Binding an endospore appendage protein with an antibody Fv

This site posed a problem of mixed chemistry. Its strands displayed nonpolar side chains among threonines and glutamines, while its loops carried aspartates and exposed backbone. A binder had to cover the nonpolar surface while compensating polar groups for the water they lost. The target was an endospore appendages core domain-containing protein from Bacillaceae, possibly a single domain of it.

Target sequence: MSSCNCSTTTLSCCPEKIFVQDQVCTPWQAVGDATAVTIPLFQNNINQNIIGTGFVKYEVGSATLPIQIVFLNSAGGTINTETVTLGSSLAFTIRRFDVIQAIIPIGADILFQGEFCITTRYSV

Starting antibody Fv: VH: QVQLVQSGAEVKKPGASVKVSCKASGYIFALFSIHWVRQAPGQGLEWMGWIQPIFGETNYAQKVQGRVTMTADTSTSTAYMDLRSLRSDDTAVYYCARQNYDGGLDVWGQGTTVTVSS VL: DIVMTQTPLSLSVTPGQPASISCKSSQSVVSLYGKTRLYWYLQKPGQPPQLLIYEASNRDSGVPDRFSGSGSGTDFTLKISRVEAEDVGIYYCMQRLTAPFTFGQGTKVEIK

Structure prediction before any mutation:
Amino acid sequence: MSSCNCSTTTLSCCPEKIFVQDQVCTPWQAVGDATAVTIPLFQNNINQNIIGTGFVKYEVGSATLPIQIVFLNSAGGTINTETVTLGSSLAFTIRRFDVIQAIIPIGADILFQGEFCITTRYSV
Amino acid sequence: QVQLVQSGAEVKKPGASVKVSCKASGYIFALFSIHWVRQAPGQGLEWMGWIQPIFGETNYAQKVQGRVTMTADTSTSTAYMDLRSLRSDDTAVYYCARQNYDGGLDVWGQGTTVTVSS
Amino acid sequence: DIVMTQTPLSLSVTPGQPASISCKSSQSVVSLYGKTRLYWYLQKPGQPPQLLIYEASNRDSGVPDRFSGSGSGTDFTLKISRVEAEDVGIYYCMQRLTAPFTFGQGTKVEIK
């Protein structure tokens, strides 16, 4: 249905599909302990499906202790998991997710650091 | 409502094995480590080990190393503790507990009584 | 292994009076970055343990403010400002800095 109703003085012919695009970048860090440590990176707080494009960098830690990045939906289902080694990054595009978390391996008193960025897109 | 519900009481003979289940509900099971803690009759608490459900990473107390296997099934949100070569001093109530983000064991199962008698 | 020593092992308290439980560790339970891996649990009669205090001094959600934790390094104290009937049970401190994670012997708190 082409619902354009144009006037000679105002061009509001077609409903615009409005997309919101938000970018968030934040450092992440954790101190390892004698259990695996979970760091929240992203939570979808809107009641819509989103598309996310971004990266996780792992910049400080141990070459023998990779981190895990877990993508989940709100029902707790695992959509994807990825491993990131020290000095590397994960770039991703993912749909229909609600949670991104990092899992830091056992490494008592080892500092783990990096950066997380995501650009989300959704329509309103 | 976050809760952990464990399997029922077991009576075993020395040398047998026991597998205790711990079913989680009300939270995303995959994200949190599960600890196993036991309590012998009239005694204090003894930590046995933990498991991270996503990757199966475990750490066991030395006292039970080699006799215990901890597993998790994320599709059923259930953790398991399998203790083999049972001895009479393994008689205890076995608890599962979730480790929260702040590092505390904030949710505990109701306990599973395991009795080992000849 | 880090040994956790509680005193007293038993405590009988008149309702409405304060109580204090000491927990001493054989080694520091503080990480290099200042995280104190010391936790307090209450096991009421016939129940599993429940978390009271995390990281030495922080109350878990829903824990009444009459409970407070303090201490540093190796010496820790749980205080109950006014003991109530529902506070009866066995109190345990726990360290989670180094595996194996260890509990104190427990302190039984009773009402006179």

All structures and binding effects described here were computed, and none was measured. Numbering runs sequentially along each chain, not by an antibody scheme. Binder residues are labelled VH or VL, and all others belong to the target. The parent sequence means the best design at the time of each trial.

1. I'd call tryptophan in place of VH Leu31 a heavy loser for predicted binding. In CDR-H1, the leucine had rested against target Leu72 and Gln101, with its backbone hydrogen-bonded to Thr38. The variant could not be placed reliably on the target, perhaps because the indole was too bulky for this space. The parent sequence was kept.

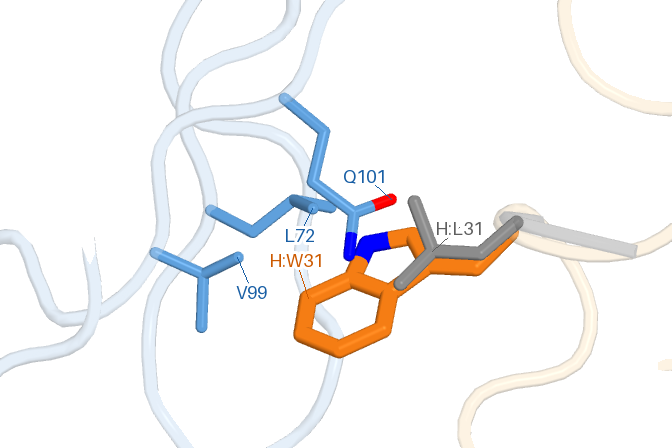
Tryptophan (orange) in place of VH Leu31 (gray), overlaid on the parent's pose, with target Leu72, Val99 and Gln101 (blue). Dashes in these pictures mark polar contacts in a single prediction; a bond that most other predictions lack is treated as absent in the text.

2. Valine in place of VH Leu31 improved predicted affinity. It preserved the backbone hydrogen bond to target Thr38 and lay against Thr38 and Ile103 instead of Leu72 and Gln101. Elsewhere, VH Ile28 reached target Val99, and VL Lys35 reached target Val31. The shorter, branched side chain may have let the surfaces settle together. Valine was carried forward.

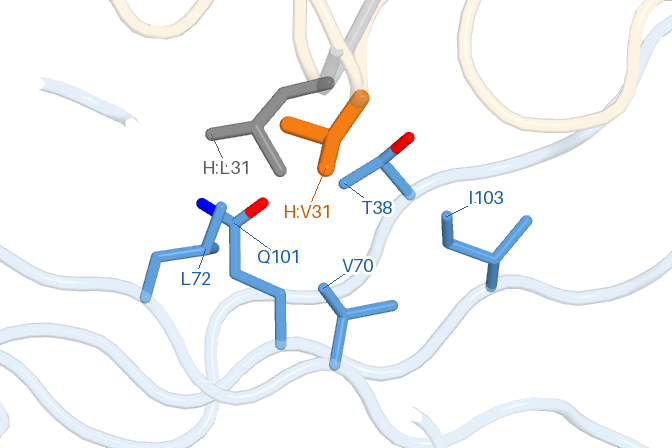
Valine in place of VH Leu31, with target Thr38, Val70, Leu72, Gln101 and Ile103.

3. Asparagine in place of both VH Gln99 and VL Arg37 made for a much looser predicted binder than the parent sequence. In CDR-H3, the glutamine had hydrogen-bonded to target Thr35. In CDR-L1, the arginine had formed a salt bridge with target Asp33 and a hydrogen bond to the backbone of target Val31. No dependable bound structure emerged. Asparagine is shorter than either residue and uncharged, so lost reach or lost charge could have been responsible. Both changes were dropped.

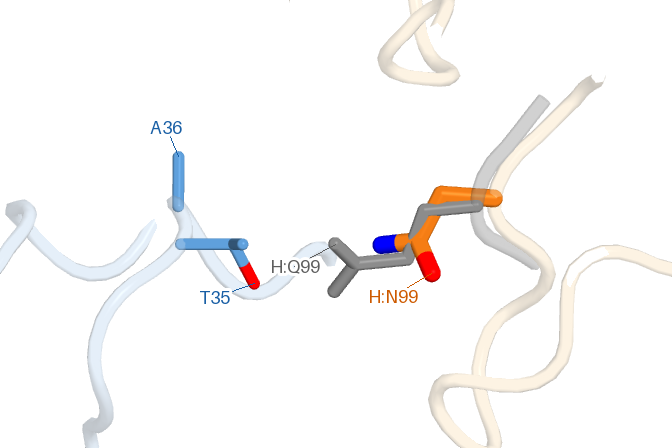
Asparagine in place of VH Gln99, with target Thr35 and Ala36.

4. I'd call tyrosine in place of VH Ile28 a winner for predicted binding. This CDR-H1 position kept its contacts with target Leu72, Gly76 and Val99 and added a hydrogen bond to Asp98. Tyrosine plausibly suited a nonpolar patch with an acidic edge, offering a ring to one and a hydroxyl to the other. VH Val31 also gained target Val70, while VL Lys35 lost target Val31. Tyrosine joined the parent sequence.

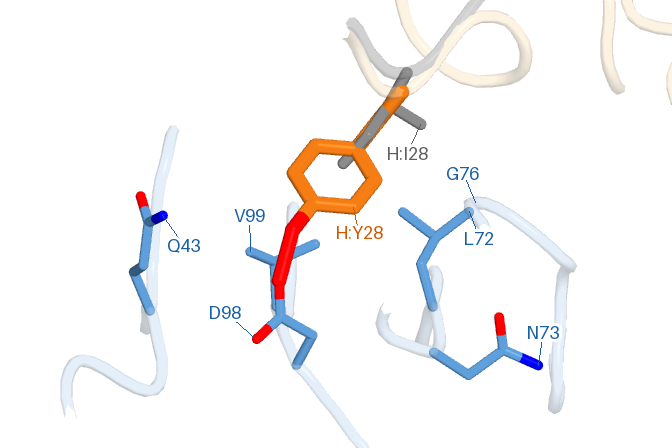
Tyrosine in place of VH Ile28, with target Leu72, Gly76, Asp98 and Val99.

5. Histidine in place of VL Arg96 greatly weakened predicted affinity. From CDR-L3, the arginine had made a salt bridge with target Asp33 and a hydrogen bond to Thr35. The variant's position on the target was uncertain. Histidine, shorter and mostly uncharged at neutral pH, probably could not reproduce that pairing, and arginine stayed.

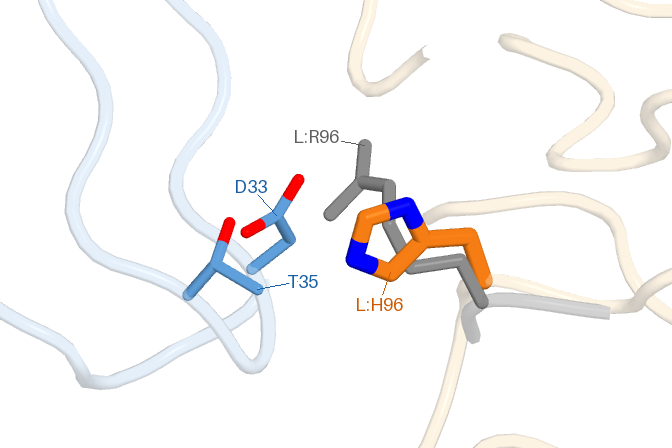
Histidine in place of VL Arg96, overlaid on the parent's pose, with target Asp33 and Thr35.

6. Phenylalanine in place of VH Tyr28, with isoleucine in place of VL Leu32, was predicted to make a looser binder. Phenylalanine kept the ring's neighbours and added target Ser74, but lacked the hydroxyl to bond with Asp98. In CDR-L1, isoleucine still touched target Asp109, but the leucine's backbone hydrogen bond to it disappeared. Either missing bond could have mattered, and neither change was kept.

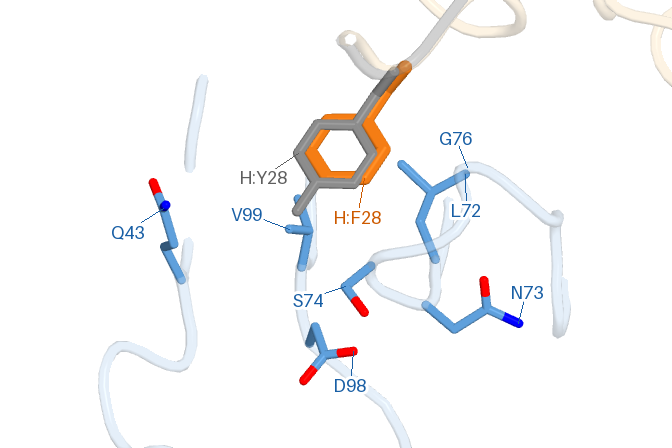
Phenylalanine in place of VH Tyr28, with target Leu72, Ser74, Gly76, Asp98 and Val99.

7. I'd call serine in place of VH Glu57 roughly neutral for predicted binding. The CDR-H2 glutamate had leaned on target Ile106, whereas serine found no lasting partner. Meanwhile, VL Lys35 touched target Val31 and VL Arg37 bonded to that residue's backbone. A charged side chain against isoleucine may have contributed little, or these gains may have offset its loss. The parent sequence stood.

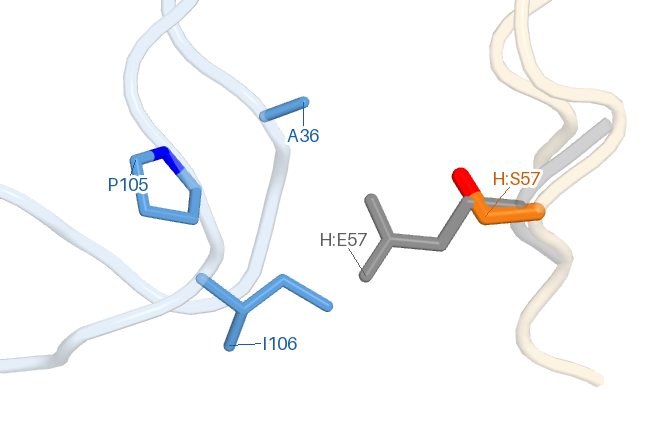
Serine in place of VH Glu57, with target Ala36, Pro105 and Ile106.

8. Glycine in place of VH Asn59, with leucine in place of VL Val30, improved computed affinity. Neither position, in CDR-H2 and CDR-L1 respectively, touched the target consistently before or after. VH Gln99 traded its packing against target Thr35 for a hydrogen bond to the Ala36 backbone, and VL Lys35 regained target Val31. An effect on loop shape was possible, but the contacts did not show which change helped or how. Both were carried forward.

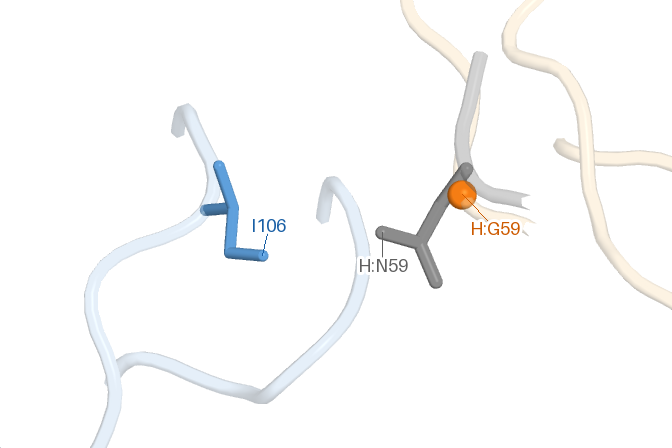
Glycine in place of VH Asn59, with target Ile106.

9. Glycine in place of VL Arg96 was expected to make a far looser binder than the parent sequence. It removed the side chain that had engaged target Asp33 and Thr35, and no trustworthy complex resulted. Together with the histidine trial, this suggested a need for arginine's length and charge. The change was discarded.

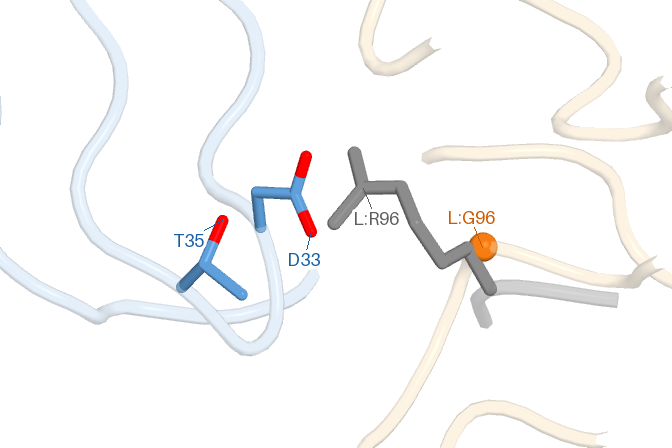
Glycine in place of VL Arg96, overlaid on the parent's pose, with target Asp33 and Thr35.

10. I'd call arginine in place of VH Tyr101 a loser by a wide margin for predicted binding. The CDR-H3 tyrosine had covered target Thr38, Pro40 and Gln101 and hydrogen-bonded to Gln101. Arginine retained only Pro40, and VH Gln99 lost its bond to target Ala36. A flexible, charged chain apparently substituted poorly for a flat ring on this uncharged patch. Tyrosine remained.

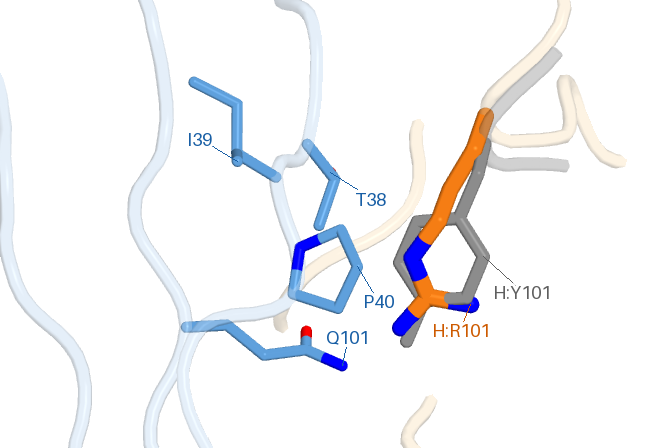
Arginine in place of VH Tyr101, with target Thr38, Ile39, Pro40 and Gln101.

11. Tyrosine in place of VH Trp50, with proline in place of VL Ser31, left predicted affinity about as it was. In CDR-H2, the smaller ring kept target Thr35 but lost Ala36. In CDR-L1, serine had only grazed target Val31 and Asp109, and proline grazed Asp109 alone. Other contacts shifted, including the loss of the bond from VH Gln99 to target Ala36. The pair seemed tolerated, although opposing effects could have cancelled. Neither was adopted.

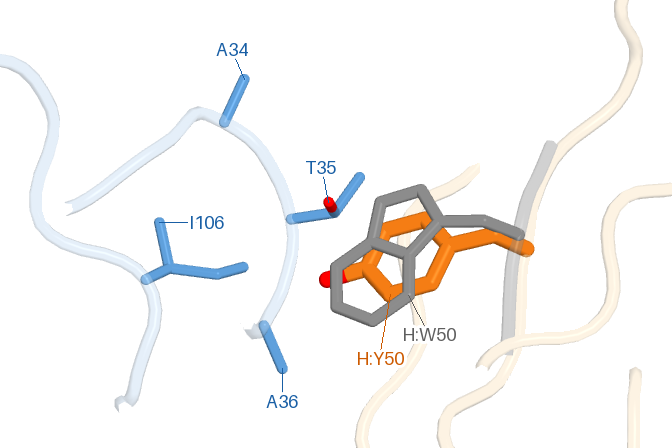
Tyrosine in place of VH Trp50, with target Ala34, Thr35, Ala36 and Ile106.

12. Tryptophan in place of VH Tyr28, with tyrosine in place of VH Phe32, made the modelled binder much looser. Tryptophan kept target Val99 but gave up Leu72, Gly76 and the bond to Asp98. Farther along CDR-H1, phenylalanine had sat against target Thr38, whereas tyrosine merely brushed Thr38 and Gln101. VH Tyr101 also lost its bond to target Gln101. Added bulk at either position may have displaced the loop, and both changes were dropped.

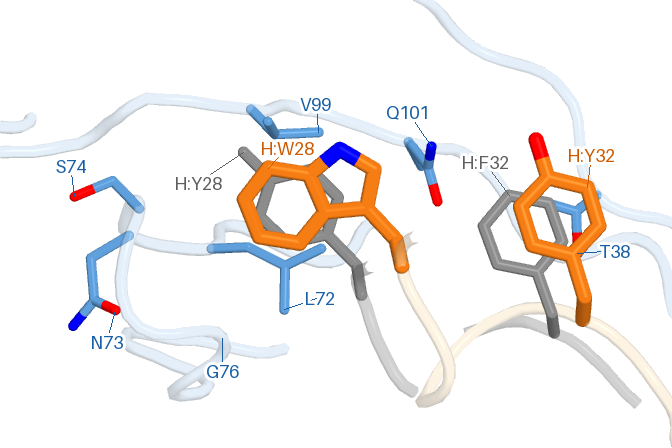
Tryptophan in place of VH Tyr28 and tyrosine in place of VH Phe32, with target Thr38, Leu72, Gly76, Val99 and Gln101.

13. I'd call glutamate in place of VH Tyr101 a severe loser for predicted binding. Without the ring that had lain over target Thr38, Pro40 and Gln101, the variant found no convincing placement. Both charges had now fared badly here, suggesting that the patch favored a neutral aromatic able to hydrogen-bond. The parent sequence was unchanged.

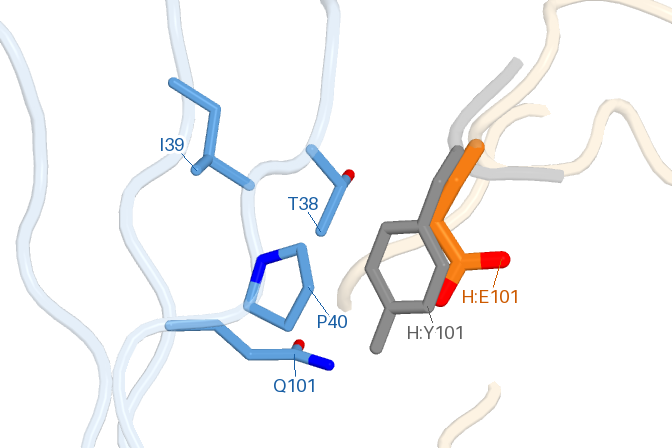
Glutamate in place of VH Tyr101, with target Thr38, Ile39, Pro40 and Gln101.

14. Asparagine in place of VH Ser33 improved predicted affinity. The CDR-H1 serine had scarcely reached target Ala36, whereas asparagine hydrogen-bonded to its backbone. VH Gln99 gave up its own bond to that backbone, so the longer amide side chain may have supplied a better-placed partner. Asparagine was kept.

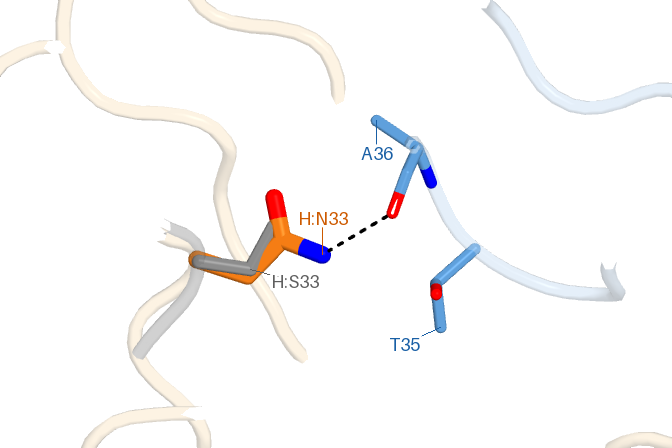
Asparagine in place of VH Ser33, with target Thr35 and Ala36.

The best design overall combined VH Tyr28, VH Val31, VH Asn33, VH Gly59 and VL Leu30. It was predicted to bind far better than the starting Fv, and its interface was modelled with confidence.

Final sequence: VH: QVQLVQSGAEVKKPGASVKVSCKASGYYFAVFNIHWVRQAPGQGLEWMGWIQPIFGETGYAQKVQGRVTMTADTSTSTAYMDLRSLRSDDTAVYYCARQNYDGGLDVWGQGTTVTVSS VL: DIVMTQTPLSLSVTPGQPASISCKSSQSVLSLYGKTRLYWYLQKPGQPPQLLIYEASNRDSGVPDRFSGSGSGTDFTLKISRVEAEDVGIYYCMQRLTAPFTFGQGTKVEIK

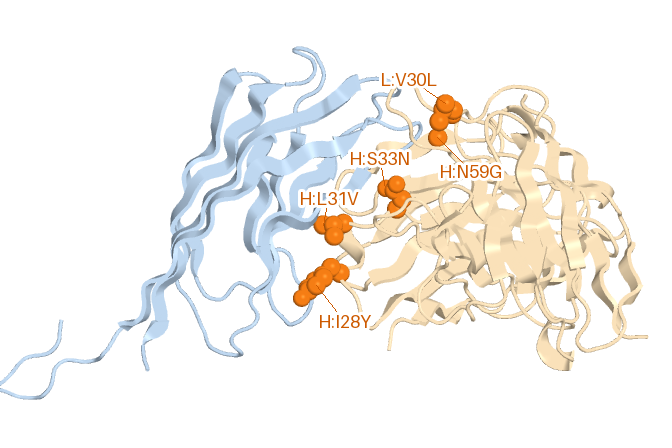
The final complex, with the target pale blue, the binder pale orange and side chains that differ from the start as orange spheres.

On the target's strands, the predictions favored side chains of well-matched size. Compact VH Val31 fitted among target Thr38, Val70, Leu72, Gln101 and Ile103. VH Tyr28 and VH Tyr101 each combined ring packing with a hydrogen bond, to target Asp98 and Gln101 respectively. Along the target loop from Asp33 to Ala36, the predictions favored polar groups with enough reach: VL Arg96 for Asp33 and Thr35, and VH Asn33 for the Ala36 backbone. VH Gln99 and VL Arg37 appeared worth preserving, and VH Gly59 and VL Leu30 worth including, though each pair was tested only together.

The predictions disfavored tryptophan at VH position 31, either charge at VH position 101, and shorter, neutral replacements for VL Arg96. They allowed more freedom at VH Glu57 and, as a pair, at VH Trp50 and VL Ser31.